Researcher: This site mixes greasy side chains with polar and charged ones, so a binder has to cover the first kind without leaving the second short of partners. The target is a putative integron gene cassette protein from bacteria.

The target sequence is: MNLRNGWNIEFQKNIHMYCHRLITTKGDKHYEVPCEDTPAGFVGIWLYGLELDEMTLSDLQAGLVEWAESSGCTYRIYNTRGVYLTNEPHVQADV

The starting design, an 88-residue minibinder, is: QRRKYERMSEEELEELRKLLKMNGFSEEEIEKLIEALKEAEEIIEEEEIDPEGFEYEKDGARIIISETDDDEIVTIFKIGGRYLIMIQ

Predicted starting complex, target first:
């Protein structure tokens, strides 16, 4: 899927495990982002393990948000330890 | 003795601004969230509230603050259709 900010994002399903990958590319940049379909009904996307610089992280995250929303997914994007971005309809102070 | 909620220092607020910017919030959204947070903290302090899902909303920015039994503070920042959750 080609996103408006120039990222291409393709879902790579792991048929043996819940641990899938999003294959993300822009120019010479190529990152495999861990993702998981959860029983709670959201897609978990883990960016913080990739050690990206702030500009790349922010740009890639914007592409991931567009990808998830275009796919009709409820998401949690874990970009920093102890921090995540979500579009869940009812977020409460229970983690 | 129960832990009481403590207001964010200016140093902590600066780190929060950077975190919000990294997560794609605009400068306008960030300032609305920070202002709402400061006002929520004032209410908690003045009224001596133990925050267990304390909610405050101003100008479309919503802040939710909870202290867990494990001395963790969960702060939820909402503006527009997105939420940032911070666990400290």

Modeller: Every structure and effect here comes from computation, and none is measured. Each step is compared with the baseline, the best design so far.

Researcher: How is I85Y, in the binder's fourth strand, predicted to bind compared with the baseline?

Modeller: More weakly. Binder Ile85 makes backbone hydrogen bonds with target Tyr84 and packs against that residue and Val91. With tyrosine, the complex has no reliable arrangement. A long aromatic ring may fit poorly where a compact, branched side chain sits.

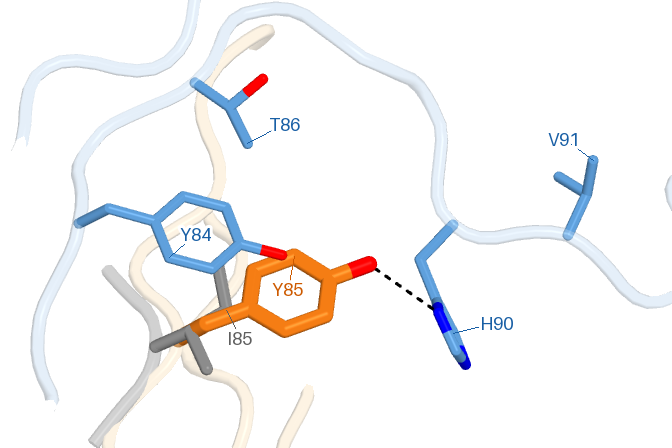
I85Y with target Tyr84, Thr86, His90 and Val91; in the close-ups the old side chain is gray, the new one orange and the target's residues blue. Dashes in these pictures mark polar contacts in a single prediction; only those that persist from model to model count as bonds in the text.

Researcher: Should L19A, in the first helix, count as a predicted gain in binding?

Modeller: No, it is predicted to lose binding. Binder Leu19 rests on target Val83, and the alanine variant cannot be placed with confidence. A lone methyl group probably leaves that hydrophobic contact out of reach.

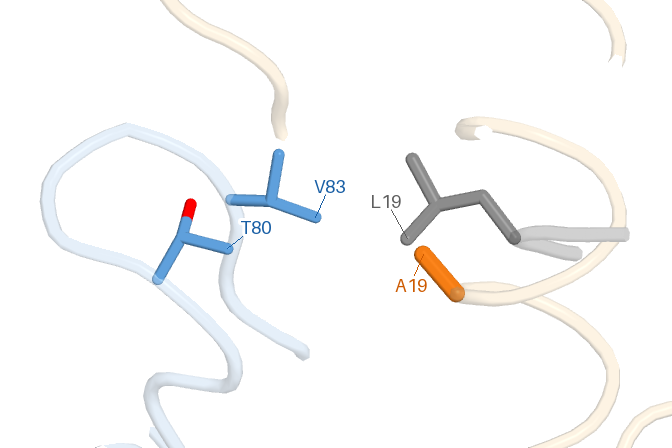
L19A beside target Thr80 and Val83.

Researcher: What is the verdict on M22E with G53S?

Modeller: Detrimental, as modelled. Binder Met22, in the first helix, packs against target Leu57 and hydrogen-bonds through its backbone to Ser58, while Gly53, in a binder loop, makes no consistent contact. The variant's position is uncertain. A charge against leucine is a plausible cause, but this step cannot separate the changes.

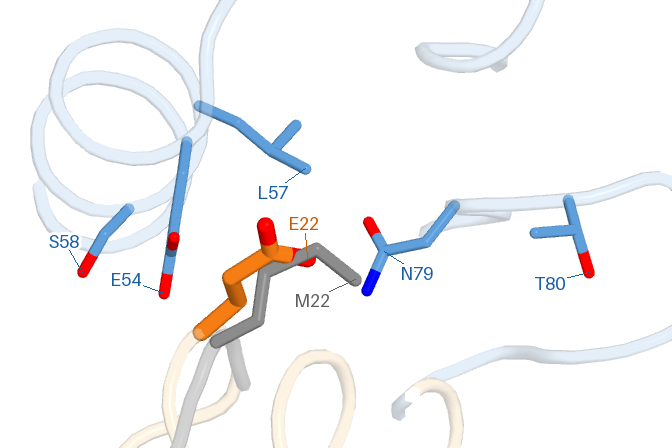
M22E among target Glu54, Leu57, Ser58, Asn79 and Thr80.

Researcher: Does N23T with R82M improve predicted affinity?

Modeller: No, predicted affinity is poorer. Binder Asn23, in the first helix, hydrogen-bonds to target Gln61 and Asn79, and binder Arg82, in the fourth strand, lies against target Leu85. No dependable complex emerges. Threonine may be unable to replace the bridging amide, and methionine removes a charge, so either could matter.

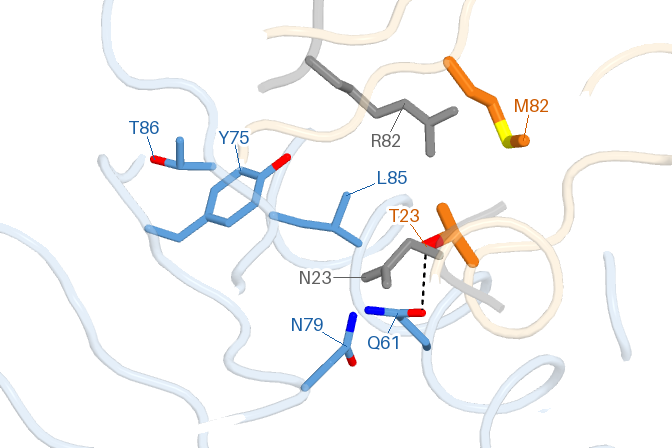
N23T and R82M with target Gln61, Tyr75, Asn79, Leu85 and Thr86.

Researcher: How does L19W compare with the baseline?

Modeller: It is predicted to bind more tightly. Where leucine reaches only target Val83, tryptophan also covers Asn79 and Thr80, and binder Asn23 gains packing against target Leu85. Together with the alanine result, this suggests a patch that rewards a broad side chain. L19W joins the baseline.

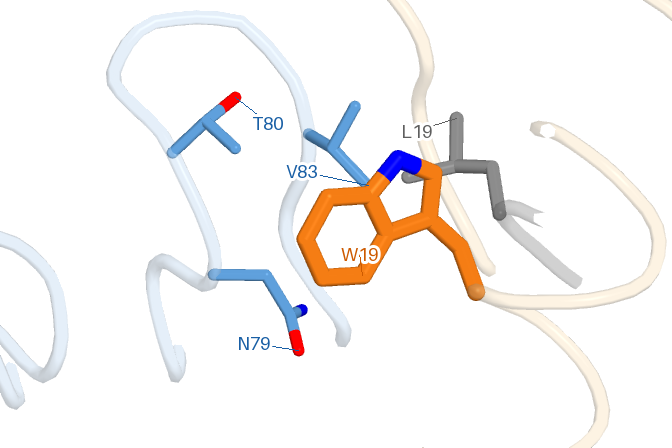
L19W against target Asn79, Thr80 and Val83.

Researcher: Is I76V, in the third strand, expected to gain binding?

Modeller: No, the predicted effect is about neutral. Both side chains pack against target Val91, so isoleucine's extra carbon seems to add little. The baseline keeps Ile76.

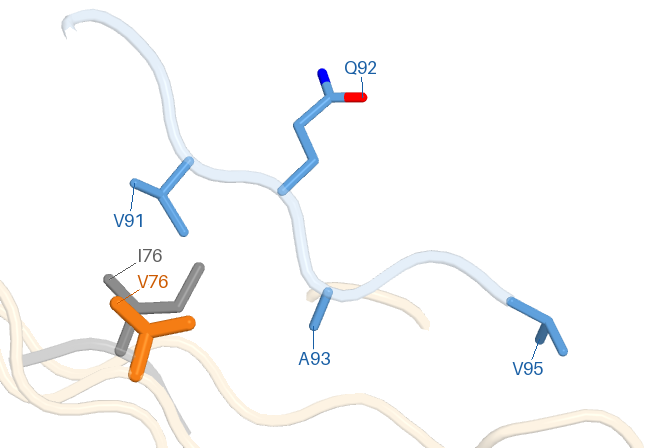
I76V near target Val91, Gln92, Ala93 and Val95.

Researcher: And the verdict on I87G, in the fourth strand?

Modeller: Strongly detrimental in the prediction. Binder Ile87 packs against target Gly82 and pairs with it backbone to backbone. The glycine variant finds no convincing placement. Glycine can still form backbone hydrogen bonds, but it gives up the packing, and its flexibility probably loosens the strand.

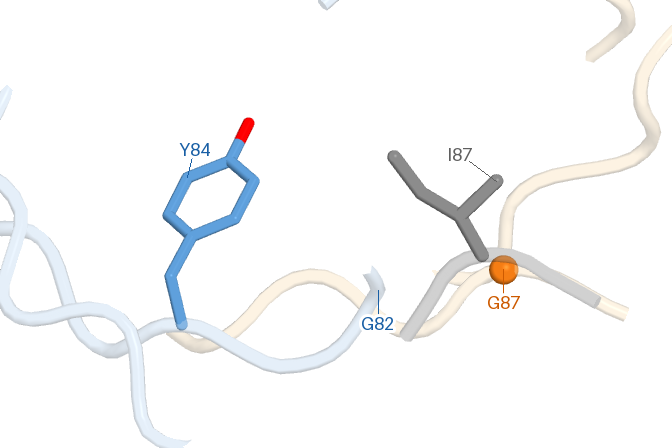
I87G, with the variant laid onto the earlier design's pose, beside target Gly82 and Tyr84.

Researcher: Does M22E on its own give better predicted affinity?

Modeller: No, far poorer. In this baseline, binder Met22 lies against target Leu57 and Ser58, and glutamate leaves the docking unresolved. This time the loss belongs to one change. Burying a carboxylate against leucine is probably costly, and nearby target Glu54 may repel it.

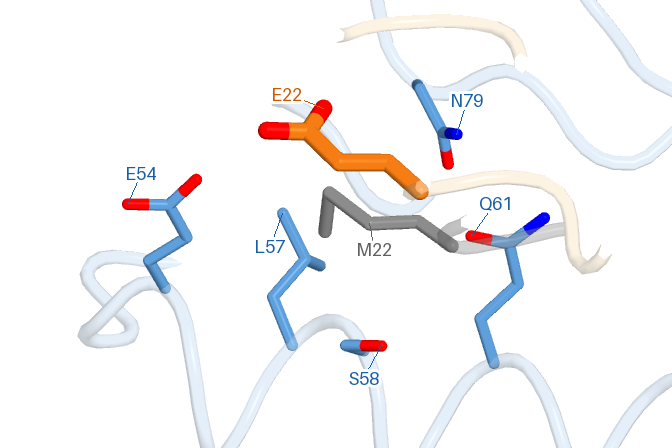
M22E with target Glu54, Leu57, Ser58, Gln61 and Asn79.

Researcher: How is R82Y expected to bind?

Modeller: Much more weakly. Binder Arg82 packs against target Leu85, and the tyrosine variant yields no trustworthy complex. Arginine offers a flexible hydrocarbon stem with a positive tip, which a rigid, neutral ring may be unable to imitate, though the packing contact alone doesn't explain so large a loss.

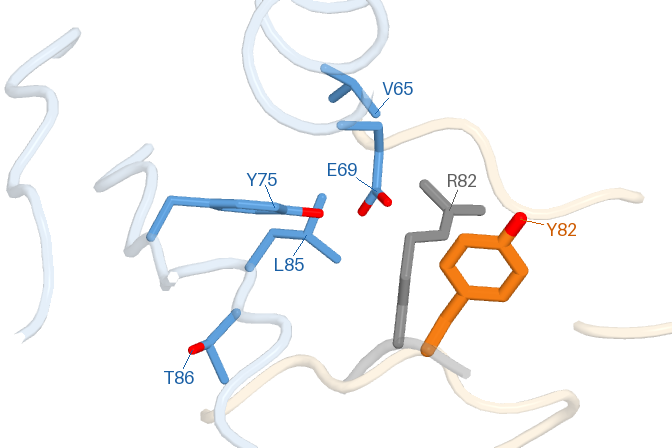
R82Y, with the variant laid onto the earlier design's pose, near target Val65, Glu69, Tyr75, Leu85 and Thr86.

Researcher: Should M22I count as a predicted gain?

Modeller: Yes, a large predicted gain. Isoleucine keeps methionine's packing against target Leu57 and Ser58, adds Glu54, and makes a backbone hydrogen bond to Ser58 that the baseline lacks. A stiffer, branched hydrophobic group may seat the helix more snugly. M22I is carried forward.

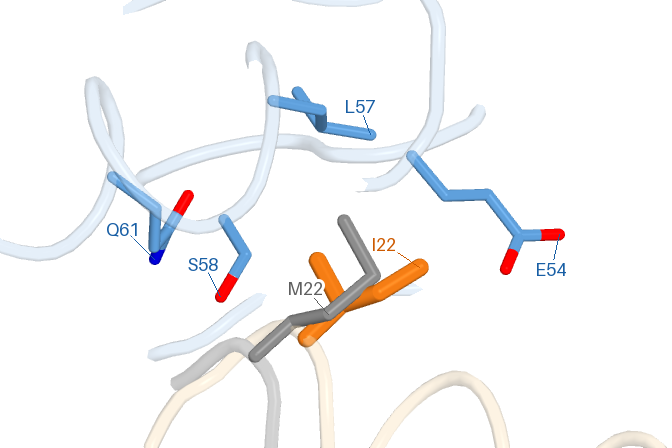
M22I against target Glu54, Leu57, Ser58 and Gln61.

Researcher: What is the verdict on K21E with L84F?

Modeller: Strongly detrimental, as computed. Binder Lys21, in the first helix, only grazes target Ser58, while binder Leu84, in the fourth strand, packs against target Val83. The variant has no well-defined position on the target. The ring might crowd the paired strands, or the charge reversal might be unfavorable; neither is isolated.

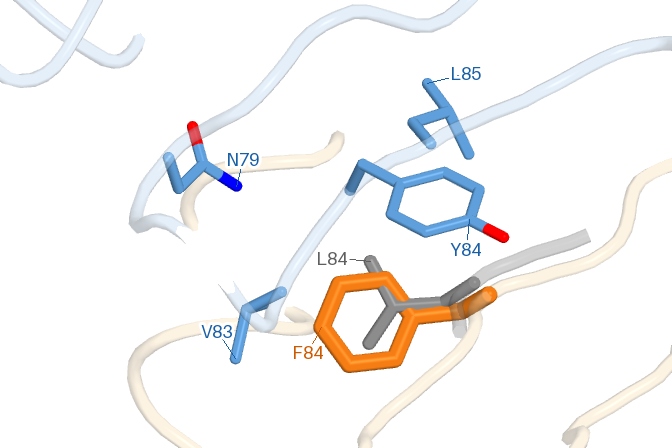
L84F with target Asn79, Val83, Tyr84 and Leu85.

Researcher: Does G53S with Y83S improve predicted affinity?

Modeller: Yes, predicted affinity is better, and both enter the baseline. Binder Ser53 just brushes target Ala93. In the fourth strand, binder Ser83 keeps the backbone pairing with target Thr86, but gives up tyrosine's packing on Thr86 and Val91 and its hydrogen bond to the Pro89 backbone.

Binder Lys78 now bonds to that backbone, and binder Lys18 forms a salt bridge with target Glu54. Meanwhile binder Ile22 loses its Glu54 contact and Ser58 hydrogen bond, and binder Met86 leaves target Val83. These mixed exchanges don't clearly explain the gain or credit either change.

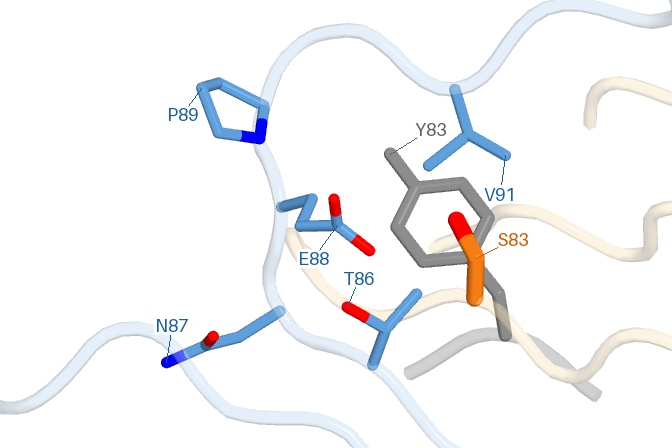
Y83S near target Thr86, Asn87, Glu88, Pro89 and Val91.

Researcher: How does K18P with L84P compare?

Modeller: It is predicted to bind far more weakly. The baseline has binder Lys18 paired with target Glu54 and binder Leu84 against target Val83, but the variant cannot be docked reliably. Proline lacks a backbone NH and restricts the chain, so it could distort the first helix, the fourth strand or both.

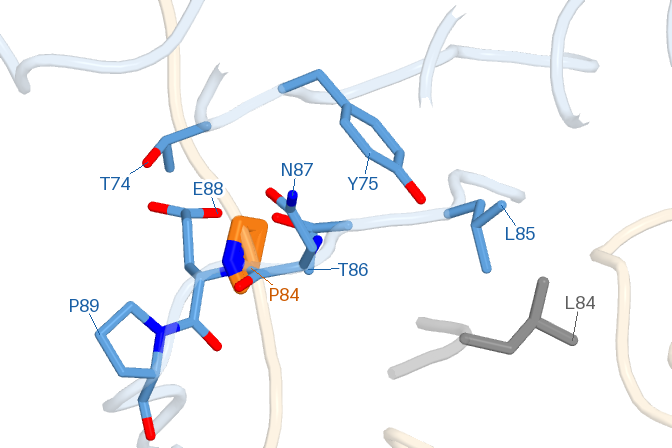
L84P, with the variant laid onto the earlier design's pose, alongside target Thr74, Tyr75, Leu85, Thr86, Asn87, Glu88 and Pro89.

Researcher: Is F25Q with T75R expected to gain binding?

Modeller: Yes, it gains predicted binding, and both changes are kept. Binder Phe25, in a loop, packs against target Leu85, whereas glutamine makes no lasting contact. Binder position 75, in the third strand, makes none before or after.

Elsewhere, binder Ile79 picks up target Leu85, binder Arg82 reaches target Val65, and binder Ile22 regains its hydrogen bond to Ser58. The binder loses the Lys18 salt bridge, the Lys78 hydrogen bond and Ile76's packing on target Gln92. The benefit may be an indirect resettling, and neither change can claim it alone.

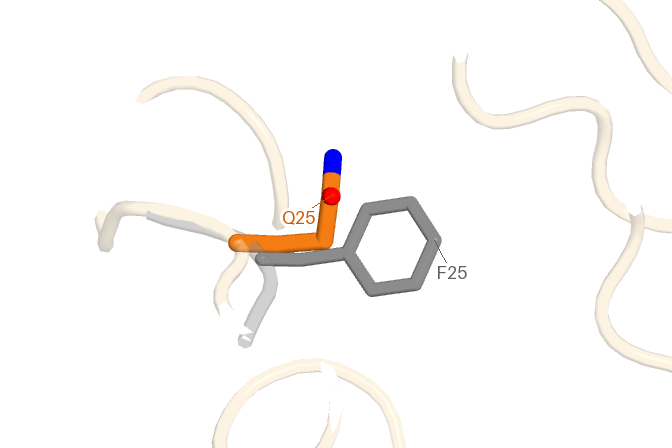
F25Q, with the old binder laid onto the new pose and no target residue close enough to be drawn.

Researcher: What is the verdict on L84M with I85W?

Modeller: Strongly detrimental, as modelled. Binder Met84 keeps target Val83 but loses Leu85. Binder Trp85 retains backbone pairing and packing with target Tyr84 but loses Val91. Binder Ile64 and Lys78 gain target His90, yet binder Ile76 leaves Val91, Ile79 leaves Leu85, and Asn23 loses its bond to target Asn79. As with I85Y, a large ring may be displacing the binder, though methionine could contribute.

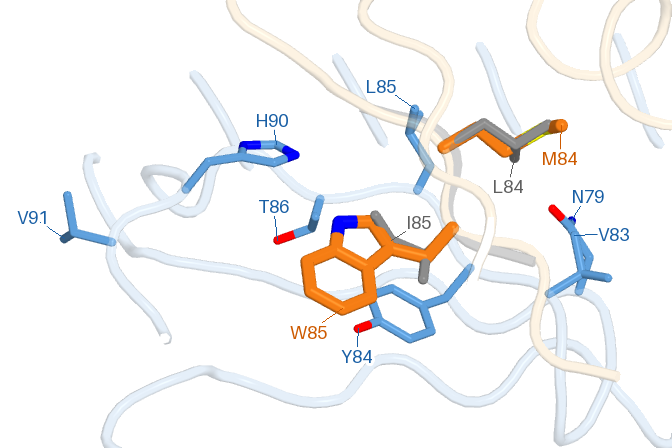
I85W and L84M with target Asn79, Val83, Tyr84, Leu85, Thr86, His90 and Val91.

Researcher: Does K18S with W19L give better predicted affinity?

Modeller: No, much poorer. Binder Ser18 hydrogen-bonds to target Glu54, where lysine packs against it. Binder Leu19 keeps target Asn79 and Val83 but lacks tryptophan's reach to Leu57 and Thr80.

Binder Ile22, Ile76 and Lys78 gain contacts with target Gln61, Gln92 and the Val91 backbone, respectively. However, binder Asn23 loses target Asn79, Ile79 loses Leu85, and Leu84 loses Val83. The earlier L19W result points to the missing ring as a likely cause, although serine's share is unknown.

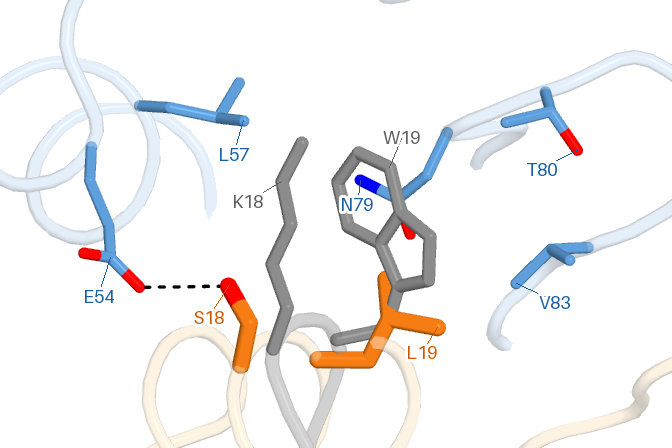
W19L and K18S with target Glu54, Leu57, Asn79, Thr80 and Val83.

Researcher: How is I22L with I79V predicted to bind?

Modeller: More weakly. Binder Leu22 still packs against target Leu57 and Ser58, but without the backbone hydrogen bond. Binder Val79, in the third strand, only skims target Leu85. Binder Lys18 also loses target Glu54, and Asn23 its bond to Asn79. Altered branching, shorter reach or both may loosen the fit.

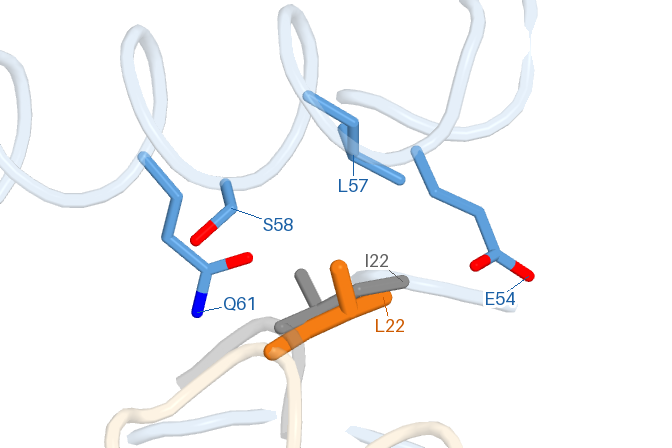
I22L beside target Glu54, Leu57, Ser58 and Gln61.

Researcher: Which design comes out best overall?

Modeller: The one carrying L19W, M22I, F25Q, G53S, T75R and Y83S. It is predicted to bind far better than the start, with a confidently modelled interface.

Its sequence is: QRRKYERMSEEELEELRKWLKINGQSEEEIEKLIEALKEAEEIIEEEEIDPESFEYEKDGARIIISETDDDEIVRIFKIGGRSLIMIQ

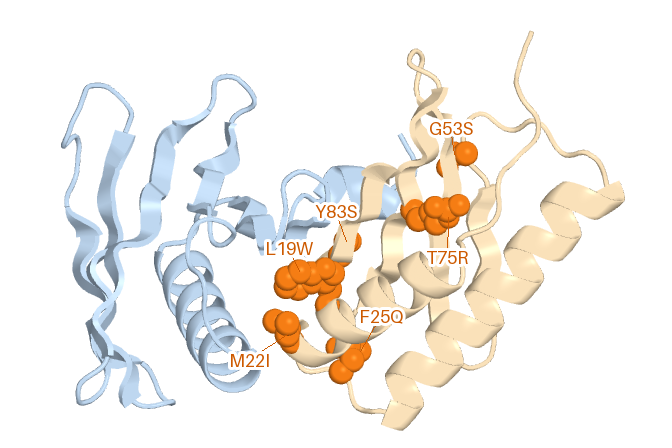
The whole final complex, with the target pale blue, the binder pale orange and the side chains that differ from the start as orange spheres.

Researcher: So what does this target want from a binder?

Modeller: The predictions favor a helix and a strand working together. On the binder's helix, they favor a broad aromatic at 19, covering target Leu57, Asn79, Thr80 and Val83, and isoleucine at 22 against Leu57 and Ser58. The best design also keeps the Asn23 amide bridging target Gln61 and Asn79.

On the strand, binder residues 83, 85 and 87 pair with the backbones of target Thr86, Tyr84 and Gly82. Serine suffices at 83, while isoleucine is favored at 85 and 87. Aliphatic side chains cover the hydrophobic surface: binder Leu84 on target Val83 and Leu85, Ile79 on Leu85, and isoleucine or valine at 76 on Val91. Binder Arg82 packs against target Val65 and Leu85 and forms a salt bridge with Glu69 in the final model.

In the binder, the predictions argue against a small side chain at 19, a negative charge at 22, tyrosine at 82, large rings at 85 and glycine at 87. Replacing Asn23 or Leu84, or putting proline in the helix or strand, also looks risky, though those changes appear only in pairs.